The Htaa domain-containing protein from Micrococcaceae poses a mixed chemical problem. Its site combines exposed methionine and aromatic side chains, which favor a nonpolar partner, with loop backbone groups and charged residues that need polar partners once water is displaced. Here a 76-residue minibinder meets that surface mainly through its second and third helices.

Target sequence: MSMSAPAHMPDGSEALARPGLSWGVKSSFTRYIDSMPDGRRGAGYGAAEAGGGVYFFELDDASGYDPALGQGIIKYRGDLRYKGHGGMLFVMVVDPWIEFREAGAVLTVVDAEYWPNRERRIELASLAPAPAGAPCLPRGWGQLDARLTAAGVEVFNGVYALGELLDPVRFSAEA

Starting binder: MISQALLEKASKKIAREIEKRNGGFPEIINPFDPEKNRDIYVAVIKEFDIDVEDDDEFSHILNLLFRHVRKEFEKR

In silico complex, binder last:
Amino acid sequence: MSMSAPAHMPDGSEALARPGLSWGVKSSFTRYIDSMPDGRRGAGYGAAEAGGGVYFFELDDASGYDPALGQGIIKYRGDLRYKGHGGMLFVMVVDPWIEFREAGAVLTVVDAEYWPNRERRIELASLAPAPAGAPCLPRGWGQLDARLTAAGVEVFNGVYALGELLDPVRFSAEA
Amino acid sequence: MISQALLEKASKKIAREIEKRNGGFPEIINPFDPEKNRDIYVAVIKEFDIDVEDDDEFSHILNLLFRHVRKEFEKR
Repeated sequence: MSMSAPAHMPDGSEALARPGLSWGVKSSFTRYIDSMPDGRRGAGYGAAEAGGGVYFFELDDASGYDPALGQGIIKYRGDLRYKGHGGMLFVMVVDPWIEFREAGAVLTVVDAEYWPNRERRIELASLAPAPAGAPCLPRGWGQLDARLTAAGVEVFNGVYALGELLDPVRFSAEA
Repeated sequence: MISQALLEKASKKIAREIEKRNGGFPEIINPFDPEKNRDIYVAVIKEFDIDVEDDDEFSHILNLLFRHVRKEFEKR
């Protein structure tokens, strides 16, 4: 069972009018979940369905991010869960952060191994600038390609290989 | 909530029960198949009296055990 009733944005255009993280995670995984008789997915606690298999995570804190240097951490909040196979498949994406480091950017999430302890994090995906020709986005929004890390392979029960291309990460940190 | 010690103990028990079910032939076991052996996982959760408050917590514990059982078979 997913968490409470699905959280939906009241109007998709209003969701884009405020800072946040817009991410579908992995479209083929969403289709897989939706294809199962007992497949469920849901978002809450700051995350909401934005349509088309895409989720919006609210901006939590961008005070540690310096856009001029392209360094620091942008914190988003929200709880996204997928489940199927009577619970044998269960994936949590909780409170994603974009961490822009000198060696490259990563997307981190709460490490569900220690849930409900939220103090430990794992690097779910490595992030890179999107290729030239990426779709135009509203002002203040950027896009990054996301590729699954070794820790991310475990989160998805080995369904995807290391380096698997995930859905693009679209983000805004401007209030 | 499941402690790491209990998680390790339960996953080892599940791995042994799966091996026993397959007559001790680990090469025919596919521990990565989520359609297999769920009943063993459920039975061990009950045996170890693992506290579960709702369906999401149950699924989470099942999935953690499933991941750890795969690691147990990777050691063998």

All structures and binding effects here are computed predictions that only experiments could confirm. Replacements are always in the binder, and residues numbered above 76 belong to the target.

## Variant 1: P34M/E35D

In helix 2, P34 and E35 both rest against target H85, and E35 hydrogen-bonds to it. With P34M/E35D, predicted affinity rises, and this becomes the best design so far. D35 keeps the hydrogen bond, while M34 reaches beyond H85 to M88 and L89. The added nonpolar contact is a plausible source of the gain, though the replacements are not tested separately.

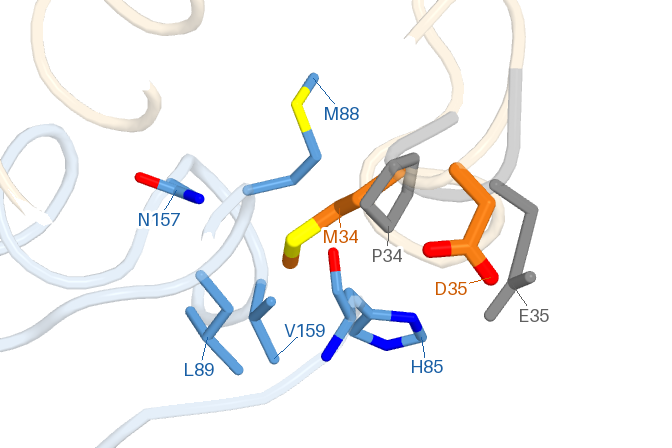
P34M/E35D beside target H85, M88 and L89, with old side chains in gray, new ones in orange and target residues in blue. Dashes in these pictures mark polar contacts in a single prediction; the discussion ignores those that don't recur across predictions.

## Variant 2: Y41K/H60Y

Y41 in helix 2 touches target M88, while H60 in helix 3 sits among F90, M92, A112 and W115 and hydrogen-bonds to the A112 backbone. Predicted binding is greatly reduced. K41 still meets M88, but binder M34 no longer does. Y60 adds a bond to the E113 backbone and loses M92. A charge beside M88, a bulkier ring at position 60, or both may be responsible.

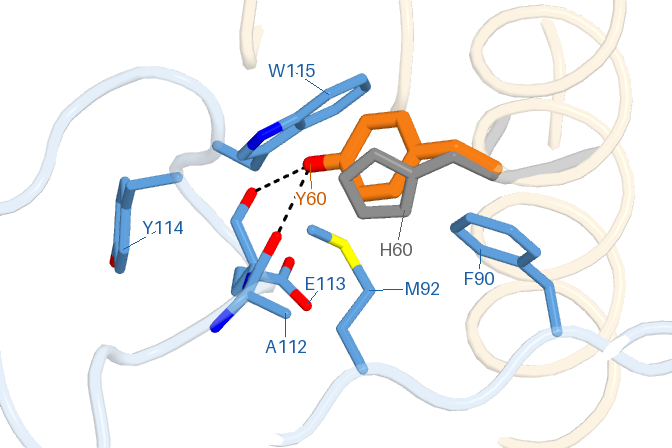
H60Y among target F90, M92, A112, E113 and W115.

## Variant 3: F58T/S59V

In helix 3, F58 has no lasting target contact, and S59 lies against G87 and F90. The modelled interaction gets much weaker. V59 adds contact with K83, but binder D55 loses its salt bridge to K83, and binder D56 loses R81 and F90. Branched valine may displace these acidic neighbors, and removing F58 may disturb the binder's own packing.

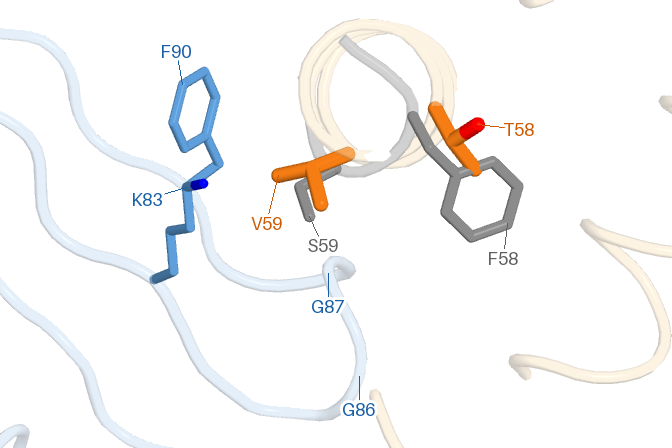
F58T/S59V with target K83, G86, G87 and F90.

## Variant 4: Y41F/S59R

This variant removes the hydroxyl from Y41, beside target M88, and puts arginine in place of S59, beside G87 and F90. Predicted affinity falls. Those contacts persist, and new ones form from binder F32 to target Y32 and from binder R67 to the E154 backbone. However, R59 now touches K83, whose salt bridge with binder D55 disappears, suggesting crowding or charge repulsion.

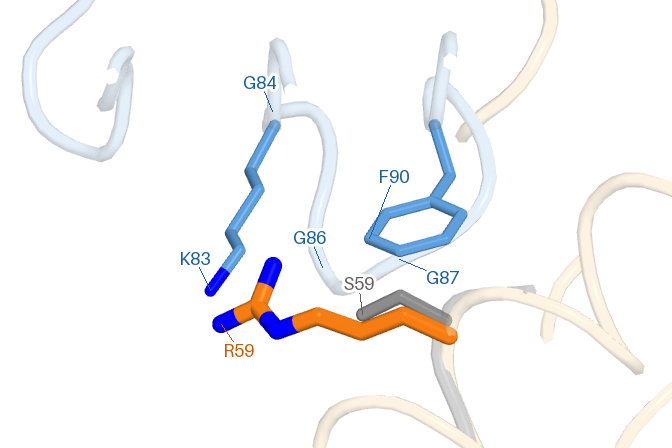
S59R near target K83, G87 and F90.

## Variant 5: D56E/R67N

In helix 3, D56 forms salt bridges with target R81 and K83 and touches F90, whereas R67 only grazes E113, E154, V155 and N157. Predicted binding is essentially unchanged, and the pair is not kept. E56 preserves the contacts of the shorter acid. N67 hydrogen-bonds to N157 and the E154 backbone, while binder H60 loses M92, so the new bonds bring no evident net gain.

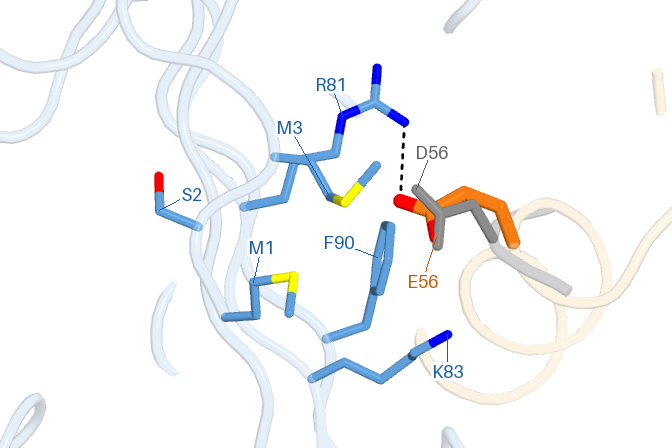
D56E with target R81, K83 and F90.

## Variant 6: D35E/H68K

Binder D35 hydrogen-bonds to target H85, and H68 in helix 3 does the same with E113. The modelled interaction stays about as strong, leaving the best design so far in place. E35 retains its bond, K68 makes a salt bridge with E113, and binder R67 bonds to the E154 backbone, while H60 loses M92. The cost of stripping water from charged groups may offset the salt bridge.

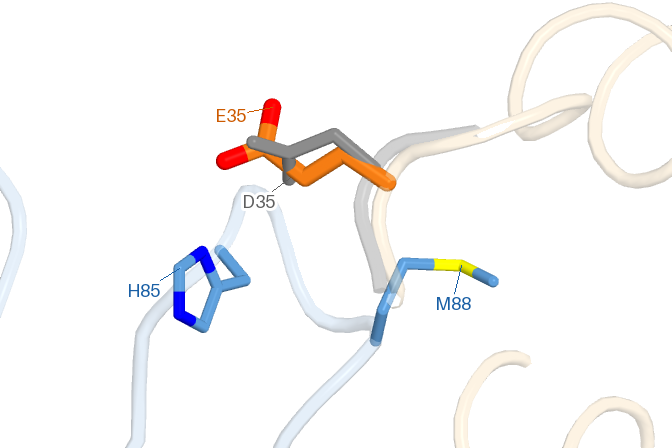
D35E beside target H85 and M88.

## Variant 7: D56Q/N63F

Binder D56 pairs with target R81 and K83. N63, midway along helix 3, touches F90 and hydrogen-bonds to N157 and the M88 backbone. The variant is expected to be a weaker binder. Neutral Q56 gives up the salt bridges, F63 lies against F90, A112 and N157 without hydrogen bonds, and binder M1 leaves P116. Either loss of polar pairing could explain the decline.

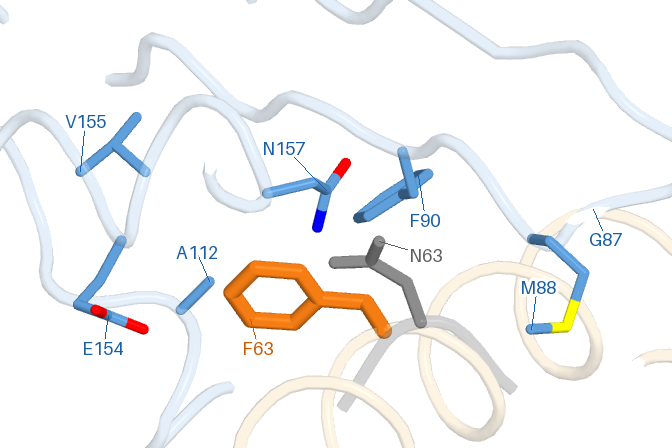
N63F among target M88, F90, A112 and N157.

## Variant 8: R38S/S59Q

R38 in helix 2 hydrogen-bonds to the target G86 backbone and leans on M88, while S59 sits by G87 and F90. Predicted affinity falls sharply. No reliable bound arrangement emerges, so the new contacts are unknown. Serine is probably too short to stand in for R38, and glutamine may not fit at position 59.

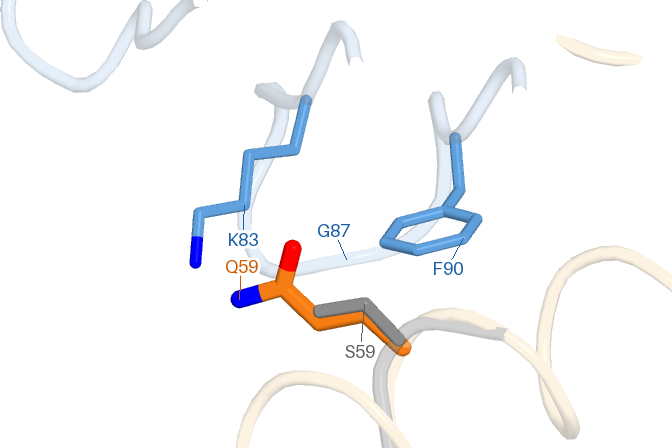
S59Q with target K83, G87 and F90.

## Variant 9: D35E/L64S

Binder D35 bonds to target H85, and L64 in helix 3 rests on E113. Replacing them leaves predicted affinity about level, and neither change is carried forward. E35 holds on to H85, S64 only brushes E113, and binder H60 loses M92. The leucine contact seems to contribute little in this design.

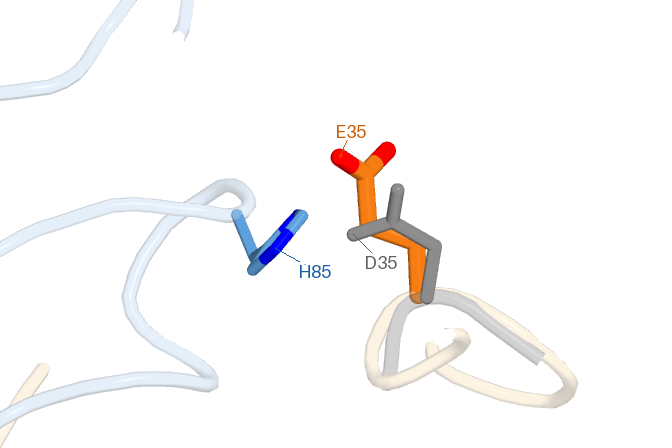
D35E next to target H85.

## Variant 10: F32M/N63F

F32, in a binder loop, has no consistent target partner, while N63 links to target N157 and the M88 backbone. Predicted binding is reduced. M32 scarcely reaches V159, and F63 touches F90 and A112 but cannot make the hydrogen bonds. Binder Q4, D56 and H60 also lose contact with Y114, F90 and M92, respectively. Since variant 7 shares N63F and also declines, the asparagine probably matters.

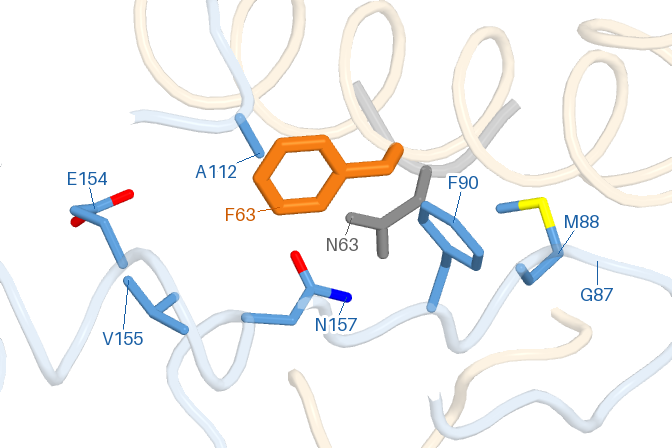
N63F with target M88, F90, A112 and N157.

## Variant 11: Y41M/R67E

Binder Y41 covers target M88, and R67 lies loosely near E113, E154, V155 and N157. This variant is expected to be a far weaker binder, and it cannot be placed on the target with confidence. Repulsion between E67 and the target glutamates is a reasonable guess, given that neutral N67 is tolerated in variant 5. Losing the ring at position 41 may also contribute.

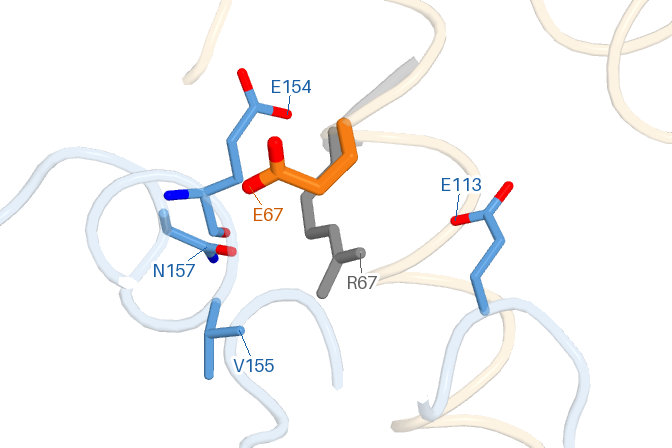
R67E, laid onto the earlier design's pose, near target E113, E154, V155 and N157.

## Variant 12: D56F/S59L

Nonpolar side chains replace binder D56, the partner of target R81 and K83, and S59, which touches G87 and F90. The modelled interaction becomes far weaker. F56 spreads over R81, F90, M92 and W115, L59 keeps the serine's contacts, and binder F32 meets target Y32. Yet the salt bridges from positions 55 and 56 are gone, and extra nonpolar contact apparently cannot make up for them.

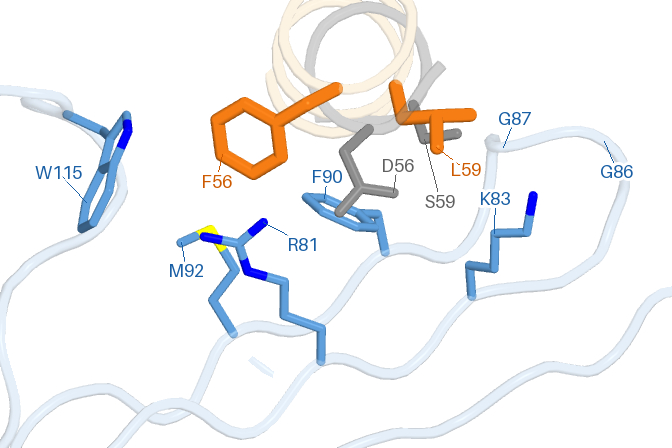
D56F/S59L among target R81, K83, G87, F90, M92 and W115.

## Variant 13: M34K/D35E

Binder M34 lies across target H85, M88 and L89, with D35 bonded to H85. Predicted affinity drops. K34 reaches the same residues, and E35 keeps the hydrogen bond but no longer packs against H85. Because D35E is tolerated in variants 6 and 9, the likelier cause is lysine's charge on a largely nonpolar patch.

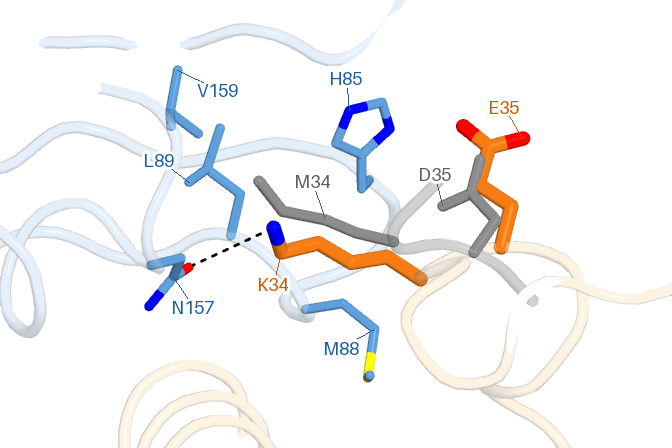
M34K/D35E beside target H85, M88 and L89.

## Variant 14: R38K/L64M

Binder R38 contacts target G86 and M88, and L64 contacts E113. There is no clear change in predicted binding, so the best design so far stands. K38 still bonds to the G86 backbone and touches M88, and M64 still meets E113, although binder H60 loses M92. Both replacements appear to preserve the chemistry these positions need.

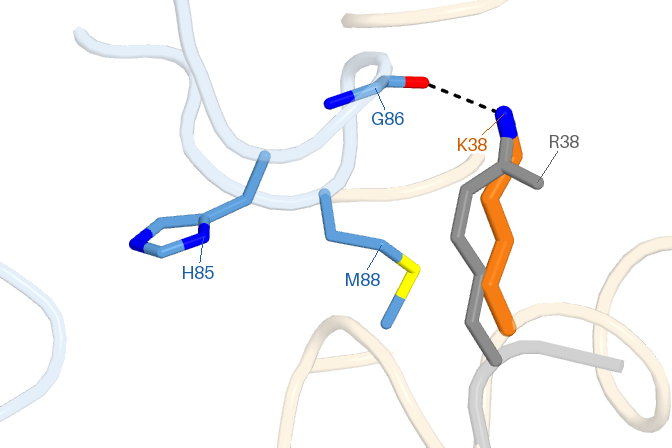
R38K with target H85, G86 and M88.

## Variant 15: E8R/H60N

E8 in helix 1 makes no persistent target contact, while H60 touches F90, M92, A112 and W115 and bonds to the A112 backbone. Predicted binding is improved, and both replacements are carried forward. The smaller N60 keeps that bond along with F90 and W115. Binder L7 now reaches E113, L64 reaches A112, and M1 moves from P116 to Y114. Asparagine may let the helices settle closer. R8 also has no persistent contact, but an indirect effect of its charge cannot be excluded.

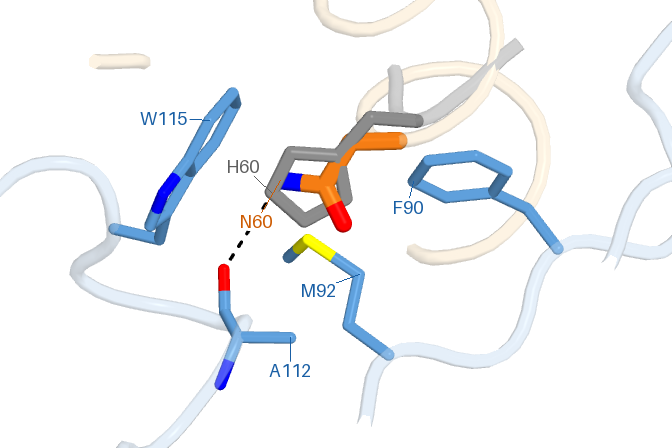
H60N among target F90, M92, A112 and W115.

## Variant 16: M1V/D35L

In the new best design so far, the binder's N-terminal M1 touches target Y114, and D35 hydrogen-bonds to H85. Predicted affinity holds roughly steady, and the pair is not adopted. V1 meets P116, and L35 touches H85 without the bond. Binder P31 gains N157 and V159, binder F32 gains target Y32, and S59 loses K83. The bond to H85 may be dispensable, or the new packing may compensate.

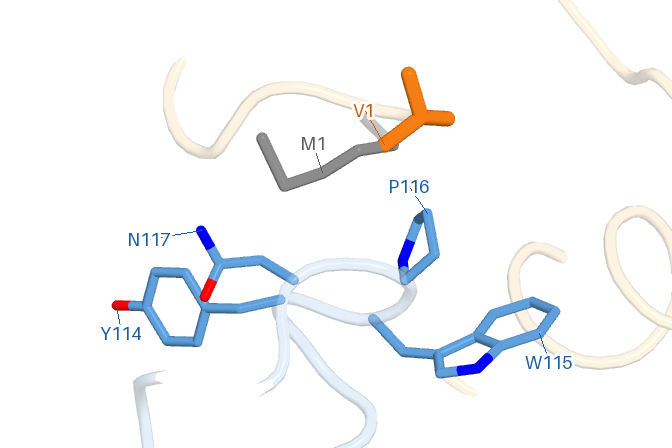
M1V near target Y114, W115, P116 and N117.

## What the predictions favor

The best design overall is variant 15, which carries E8R/P34M/E35D/H60N and is expected to be a much stronger binder than the starting design.

Final binder: MISQALLRKASKKIAREIEKRNGGFPEIINPFDMDKNRDIYVAVIKEFDIDVEDDDEFSNILNLLFRHVRKEFEKR

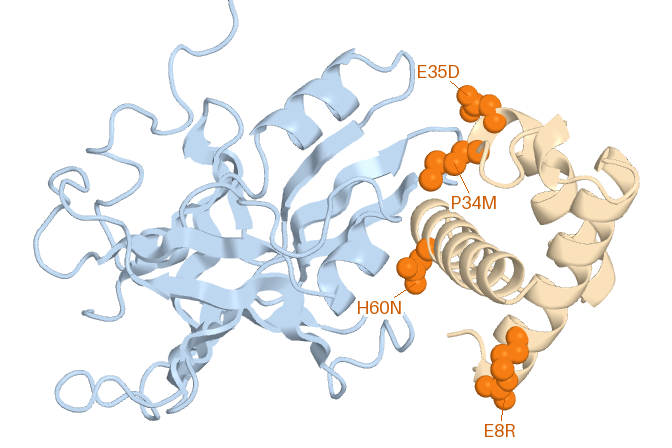
The final complex, with the target in pale blue, the binder in pale orange and the E8R/P34M/E35D/H60N side chains as orange spheres.

Because replacements come in pairs, preferences at single positions are inferences. On binder helix 2, the predictions favor nonpolar methionine at 34 against target H85, M88 and L89, a long hydrogen-bond donor at 38 for the G86 backbone, and keeping tyrosine at 41 over M88. On helix 3, they favor acids at 55 and 56 facing K83 and R81, a small serine at 59, and asparagines at 60 and 63, which touch F90 while bonding to the target backbone. Binder positions 35, 64 and 68 appear more forgiving.

The changes to avoid are those that accompany weaker predicted binding: lysine at 34 or 41, serine at 38, loss of the acid at 56, larger residues at 59, tyrosine at 60, phenylalanine at 63 and an acid at 67. In these models, added nonpolar contact seems to help only where the central salt bridges and backbone hydrogen bonds survive.